# Fitting a nanobody to an Amycolatopsis aldolase

The target is ketohydroxyglutarate aldolase from Amycolatopsis, or possibly one domain of it.

Target sequence: MAEQRKVIVSIADERLAEIPAVVRALEQAGLTVDSVLEPIGAVTGSIGQAGVAALQDVPGVRDVELQRDAGTR

Starting nanobody: EVQLVESGGGLVQPGGSLRLSCAASGFTFSEYSMSWVRQAPGKGLEWIGRIDRGGSTEYNPSLQSLVTISRDNSKNTLYLQMNSLRAEDTATYYCARLLYDYGSADYWGQGTTVTVSS

Predicted starting complex, target first:
Amino acid sequence: MAEQRKVIVSIADERLAEIPAVVRALEQAGLTVDSVLEPIGAVTGSIGQAGVAALQDVPGVRDVELQRDAGTR
Amino acid sequence: EVQLVESGGGLVQPGGSLRLSCAASGFTFSEYSMSWVRQAPGKGLEWIGRIDRGGSTEYNPSLQSLVTISRDNSKNTLYLQMNSLRAEDTATYYCARLLYDYGSADYWGQGTTVTVSS
């Protein structure tokens, strides 16, 4: 029984030229990539709940946030 | 605290036009580049474009004929003008703040929903 969480991963400014490498590392850490927004250093996707914290440790990641529904707080 | 609040969404007919606004507070708006992003129902995020501090814009090539981004620093407001709207432009539209002149997005608004339907 896997619970999937949608996340937005912000890429560290110094790694913006290396986004493909960071995306590969995120995939290896368990992220199923949905969108790569290179112009603004953002990668979105889904991962099982137990794996969310591991994304923060991927080299090149600035922050990981849960993606929320529009219009909901 | 940084806040970005989008508005201006709603129902529009195909071929119509709509202008979205993003009201910014909690930071010096004129010192940041800004971006628009959208998400269609059941789809991933799609970058629309950005505007730097001096008003220079860059657009997603697939959308550049349909959109215009502008800013009014005296009102702390970012704008997205959309024209010739089609059903595939139905989405939630978000504004985002970019770190300084160029960088990754660090704050996002809650979005405003645009529905294009007959």
């Amino acid at each position: 029984m896997a619970e999937q969480r949608k996340v937005i991963v912000s890429i560290a400014d110094e790694r913006l030229a290396e986004i493909p490498a960071v995306v590969r590392a995120l995939e290896q850490a368990g992220l199923t990539v949905d969108s790569v927004l290179e112009p603004i250093g953002a990668v979105t996707g889904s991962i099982g709940q137990a794996g969310v914290a591991a994304l923060q440790d991927v080299p090149g990641v600035r922050d990981v946030e849960l993606q929320r529904d529009a219009g909901t707080r | 605290e940084v806040q970005l609040v989008e508005s201006g969404g709603g129902l529009v007919q195909p071929g119509g036009s709509l202008r979205l606004s993003c009201a910014a507070s909690g930071f010096t708006f004129s010192e940041y580049s800004m971006s628009w992003v959208r998400q269609a129902p059941g789809k991933g995020l799609e970058w629309i474009g950005r505007i730097d501090r001096g008003g220079s814009t860059e657009y997603n090539p697939s959308l550049q004929s349909l959109v215009t981004i502008s800013r009014d620093n005296s009102k702390n407001t970012l704008y997205l003008q959309m024209n010739s709207l089609r059903a595939e432009d139905t989405a939630t539209y978000y504004c985002a703040r970019l770190l300084y002149d160029y960088g990754s997005a660090d704050y996002w608004g809650q979005g405003t929903t645009v529905t294009v339907s007959s």

The site spans strands and loops. Target L37, P39, I40 and A42 offer a nonpolar surface, while target D13 and R62 bring opposite charges. Numbering runs sequentially along each chain and follows no antibody scheme. Residues marked "target" belong to the aldolase, and all others to the nanobody.

Every structure and outcome here comes from computation, with nothing measured in the laboratory. Each candidate is made from the incumbent, the best design so far, and its mutations carry forward only if it takes that place.

## The loops facing target P39 and I40

In CDR3, L98 and A105 rest against target I40, and L99 against target D13 and R62. Judge L98->W/L99->R/A105->S: does predicted binding drop?

Result: Yes, it drops. The candidate cannot be placed reliably, and no single mutation can take the blame.

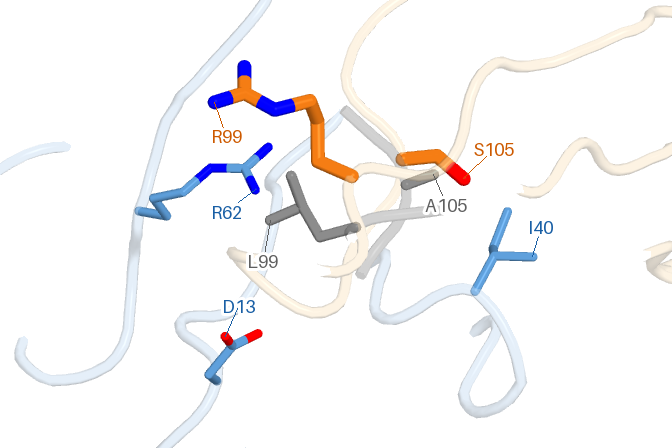
A105->S and L99->R near target D13, I40 and R62, with old side chains gray, new ones orange and target residues blue. Throughout, dashed lines are the polar contacts of just the one model drawn; the text follows the consensus of the predictions, so the two can differ.

S35 in CDR1 only grazes target I40, which L98 and A105 press against. Does S35->G/L98->R/A105->D weaken or strengthen predicted binding?

Result: It weakens it, leaving the new contacts uncertain. Two charges beside a nonpolar isoleucine would probably be costly to bury.

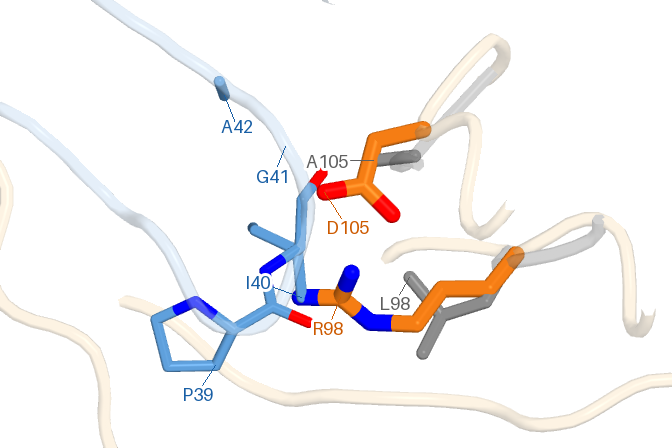
A105->D and L98->R laid onto the incumbent's pose, near target P39, I40, G41 and A42.

S35->K/R50->I/L99->V changes the serine near target I40, the leucine against target D13 and R62, and a CDR2 arginine that hydrogen-bonds to the backbone of target P39. Is it expected to enhance or reduce affinity?

Result: It is expected to reduce it. No dependable arrangement emerges, but isoleucine cannot supply arginine's side-chain hydrogen bond, which may contribute.

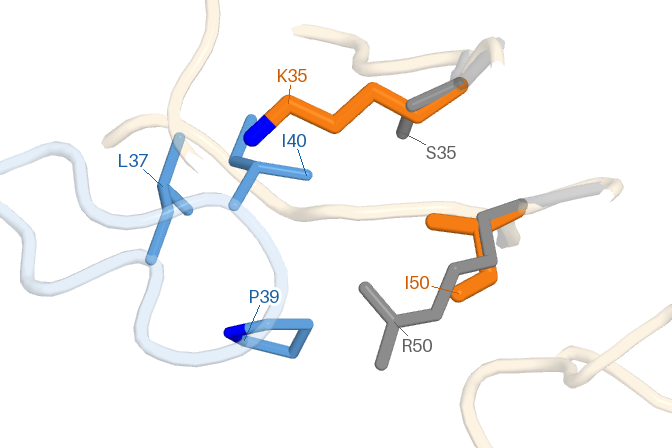
R50->I and S35->K laid onto the incumbent's pose, near target L37, P39 and I40.

R50 holds target P39, S104 hydrogen-bonds to target I11, D13 and R62, and A105 pairs backbones with target I40. Does predicted binding drop with R50->Y/S104->F/A105->T?

Result: Yes, it drops. The geometry is unresolved, though losing serine's hydroxyl is one plausible cost.

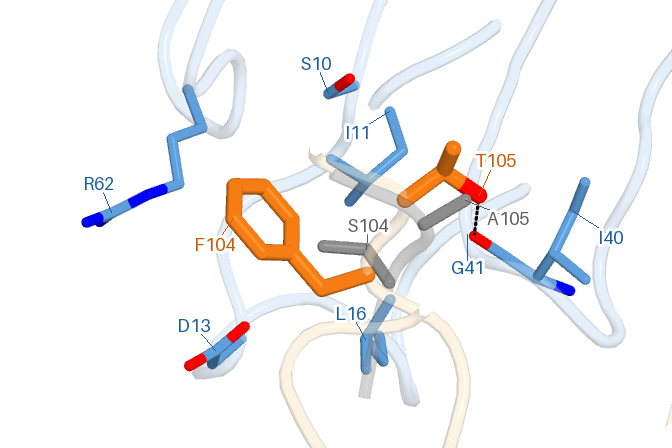
S104->F and A105->T near target I11, D13, I40 and R62.

Y102 brushes target L16 and P39, S35 brushes target I40, and R50 bonds to target P39. Does S35->V/R50->Y/Y102->I weaken or strengthen modelled binding?

Result: It weakens it, with no trustworthy placement. R50 has the most substantial contact of the three, so its loss is a suspect, although it is not tested alone.

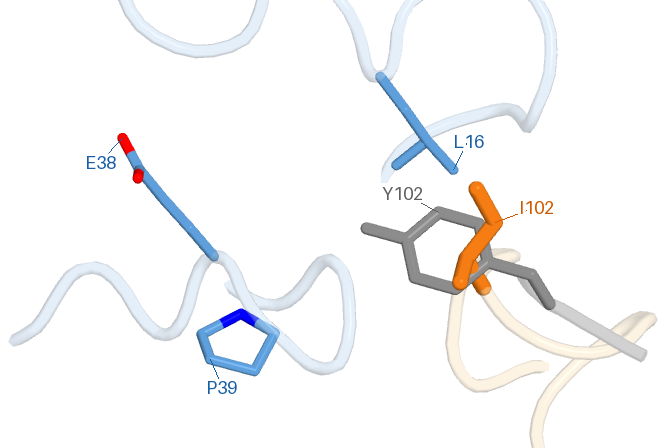
Y102->I near target L16, E38 and P39.

## CDR3 between target I40 and D13

A105 sets its methyl group against target I40 while their backbones share a hydrogen bond. Is A105->W expected to enhance or reduce affinity?

Result: A reduction is expected. Where the tryptophan would sit is unclear, but backbones this close probably leave little room for its rings.

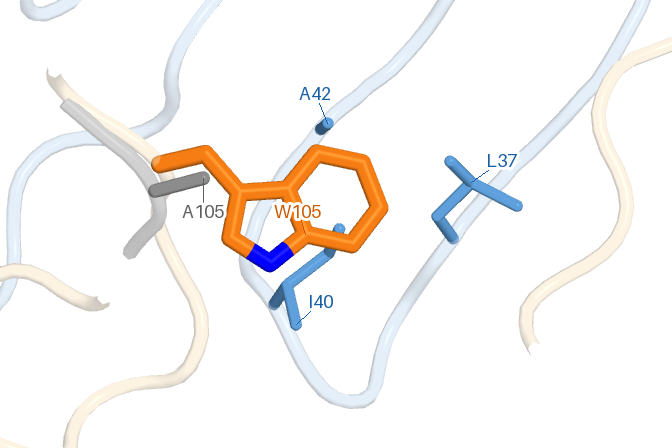
A105->W laid onto the incumbent's pose, near target L37, I40 and A42.

L98 makes a nonpolar contact with target I40. Judge L98->W alone: does predicted binding drop?

Result: Yes, it drops, and the complex becomes uncertain. Both side chains are hydrophobic, so size and shape seem to matter here.

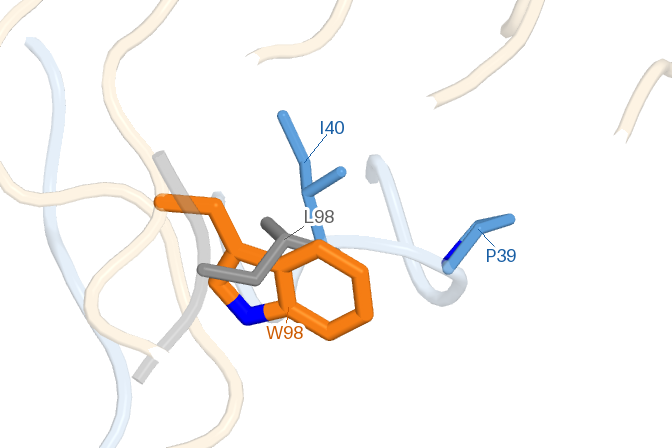
L98->W near target P39 and I40.

S104 lies against target G41, its hydroxyl bonding to target D13, R62 and the backbone of target I11. Does S104->M weaken or strengthen predicted binding?

Result: It weakens it. No new contacts can be assigned with confidence, but methionine is longer and has no hydroxyl, so it probably disrupts this polar network.

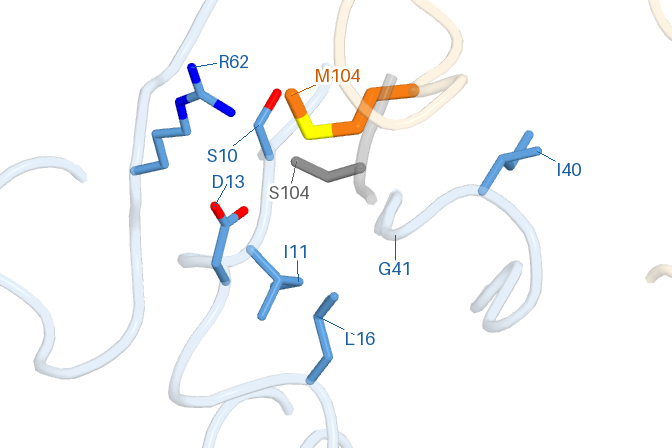
S104->M near target I11, D13, G41 and R62.

R50 bonds to target P39, L98 leans on target I40, and G103 skims target D13, L16, P39 and I40. Is R50->I/L98->Y/G103->F expected to enhance or reduce affinity?

Result: It is expected to reduce it, and no clear binding mode appears. Crowding by two new rings or the loss of arginine's hydrogen bond could be responsible.

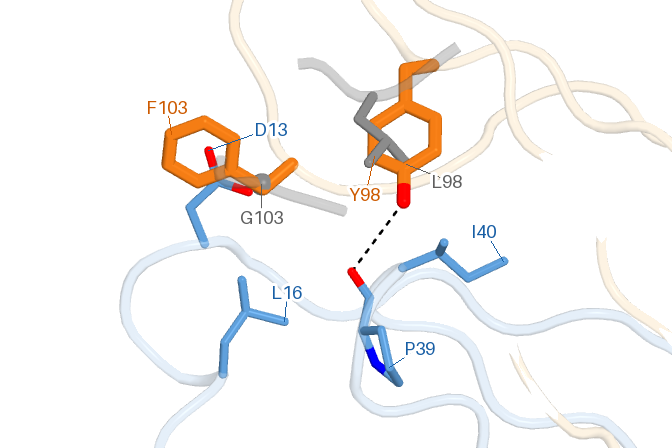
G103->F and L98->Y near target D13, L16, P39 and I40.

S104->D puts a carboxylate where the hydroxyl bonds to target I11, D13 and R62. Does predicted binding drop?

Result: Yes, it drops, with the placement in doubt. Aspartate might attract target R62, but it probably repels target D13 and cannot donate serine's side-chain hydrogen bond.

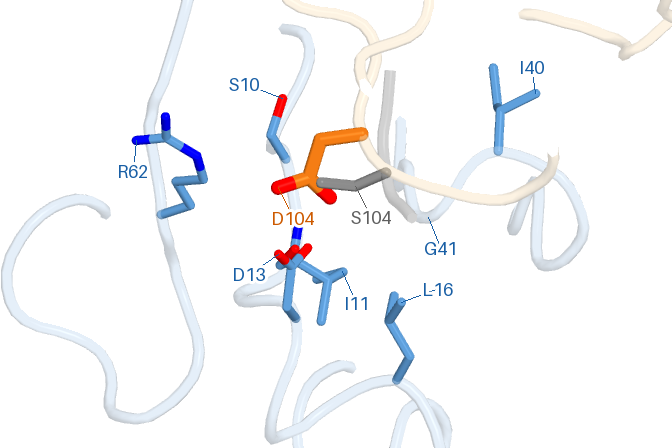
S104->D near target I11, D13, G41 and R62.

L99 lays a nonpolar side chain against target D13 and R62. Does L99->R alone weaken or strengthen predicted binding?

Result: It strengthens it, and this candidate becomes the incumbent. R99 keeps both contacts and adds a salt bridge to target D13, which apparently outweighs the like charge of nearby target R62. The first candidate's loss therefore probably stems from its other mutations.

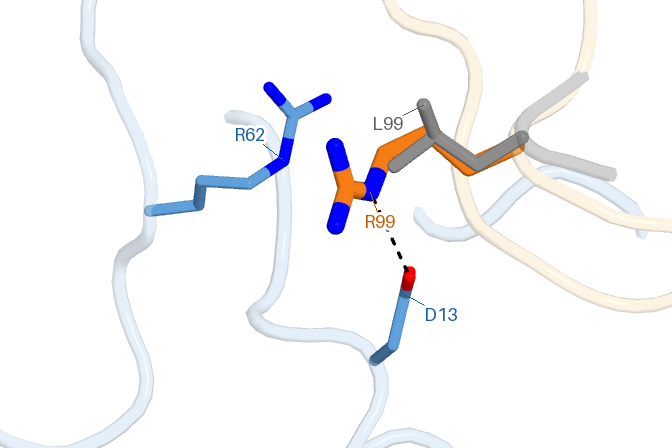
L99->R near target D13 and R62.

## The outlying CDR positions and the CDR3 contact face

Y100 in CDR3 rests on target D13, while S33 in CDR1 and S56 in CDR2 make no lasting target contact. Is S33->A/S56->I/Y100->G expected to enhance or reduce affinity?

Result: It is expected to do neither, so the incumbent stays. None of the new residues touches the target consistently. The tyrosine ring seems dispensable, unless the other mutations offset its loss.

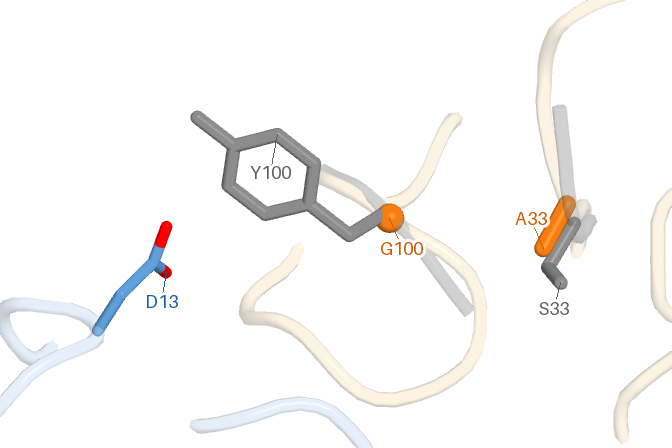
Y100->G and S33->A, shown with target D13.

S104 still sits against target G41 and bonds to target I11 and D13. Judge S104->R: does predicted binding drop?

Result: Yes, it drops sharply, and the nanobody has no convincing placement. With phenylalanine, methionine and aspartate also in losing candidates, the likeliest reading is that this spot suits a small hydroxyl-bearing residue.

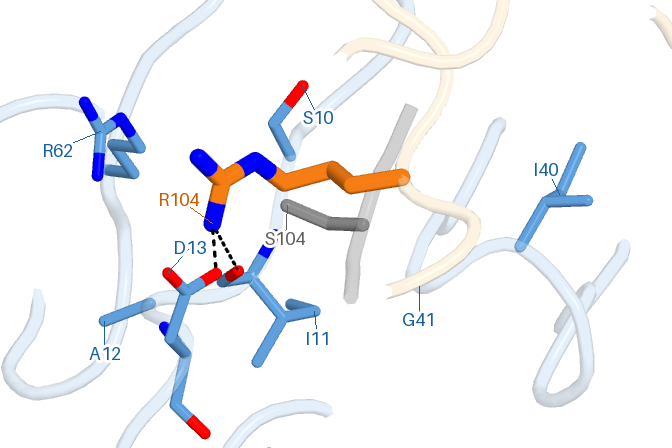
S104->R near target I11, D13, G41 and R62.

R53 in CDR2 has no regular partner on the target. Does R53->T weaken or strengthen modelled binding?

Result: Neither; it holds about steady, and the mutation is set aside. T53 likewise stays out of contact. R50 picks up packing against target P39, with no evident benefit.

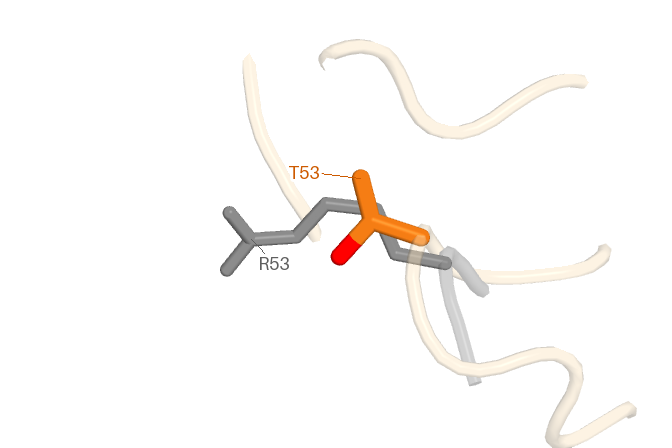
R53->T, with no target residue close enough to draw.

L98->D places an acidic group where leucine meets target I40. Is it expected to enhance or reduce affinity?

Result: A large reduction is expected. The contacts cannot be read reliably, but aspartate would probably give up water without gaining a polar partner. Together with the tryptophan result, this suggests a need for moderate nonpolar bulk.

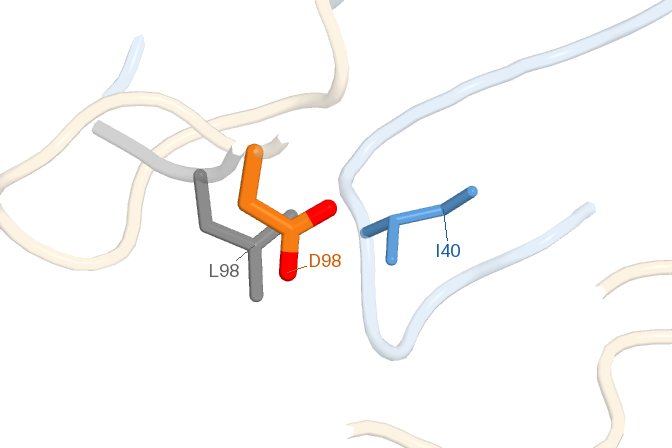
L98->D near target I40.

R99 forms a salt bridge with target D13, G103 lightly touches the target's loops, and A105 fits against target I40. Does predicted binding drop with R99->E/G103->Y/A105->Y?

Result: Yes, it drops steeply, leaving no credible arrangement. Glutamate may repel target D13 and the tyrosines may crowd the interface, but these effects cannot be separated.

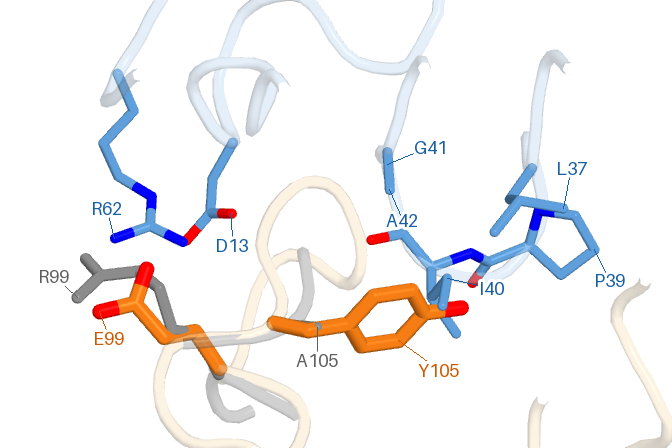
A105->Y and R99->E laid onto the incumbent's pose, near target D13, I40 and R62.

S33 in CDR1 and D52 and R53 in CDR2 all lack persistent target contacts. Does S33->A/D52->T/R53->T weaken or strengthen predicted binding?

Result: It strengthens it, and all three mutations pass into the new incumbent. The replacements make no persistent contacts either, and S104 loses its backbone hydrogen bond to target D13. The contacts do not explain the gain.

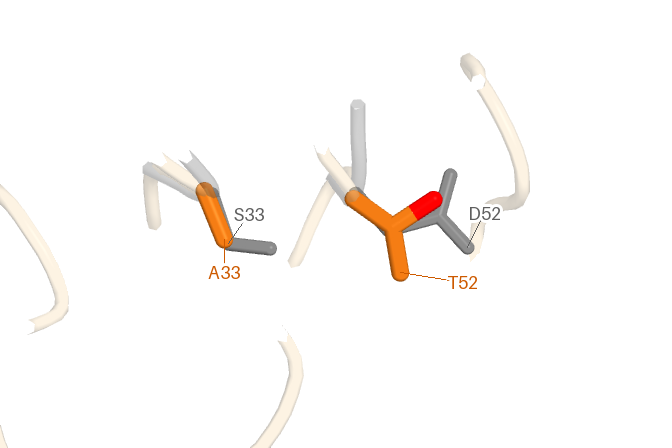
S33->A and D52->T, with no target residue close enough to draw.

Y100 lies against target D13, next to R99. Is Y100->L expected to enhance or reduce affinity?

Result: It is expected to enhance it, making this candidate the incumbent. L100 keeps the contact with target D13, and S104 regains its backbone bond to that residue. The A105 backbone adds a hydrogen bond to target S10, and framework L45 gains packing against target T44. The smaller side chain may let CDR3 settle more snugly.

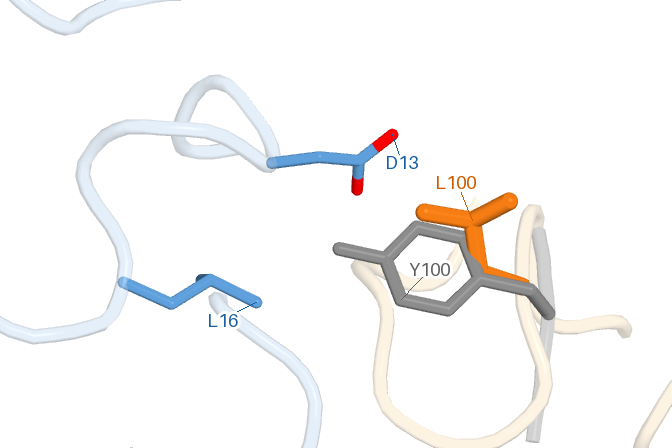
Y100->L near target D13 and L16.

## The whole interface

The best design overall carries S33->A/D52->T/R53->T/L99->R/Y100->L. It is predicted to bind far better than the starting nanobody, with moderate confidence in the modelled interface.

Final nanobody: EVQLVESGGGLVQPGGSLRLSCAASGFTFSEYAMSWVRQAPGKGLEWIGRITTGGSTEYNPSLQSLVTISRDNSKNTLYLQMNSLRAEDTATYYCARLRLDYGSADYWGQGTTVTVSS

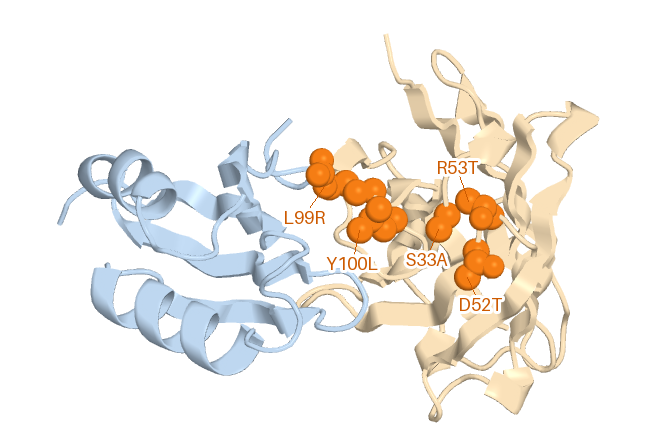
The final complex, with the target pale blue, the nanobody pale orange and side chains that differ from the start as orange spheres.

The predictions favor a nonpolar cover for target L37, P39, I40 and A42, supplied by framework V37, L45, W47 and W108 together with L98 and A105. Hydrogen bonds secure this cover, running from the L45 backbone to target S35, from R50 to the backbone of target P39, and between the backbones of A105 and target I40.

Around target D13, they favor arginine at nanobody position 99 for its salt bridge, leucine over tyrosine at 100, and a small, hydrogen-bonding serine at 104. They also favor A33, T52 and T53 as a set, for reasons the contacts do not reveal.

They argue against a large ring or a charge at 98, bulk at 105, and larger or charged side chains at 104. Keeping R50 and G103 also looks prudent, although the evidence for both comes only from combined mutations.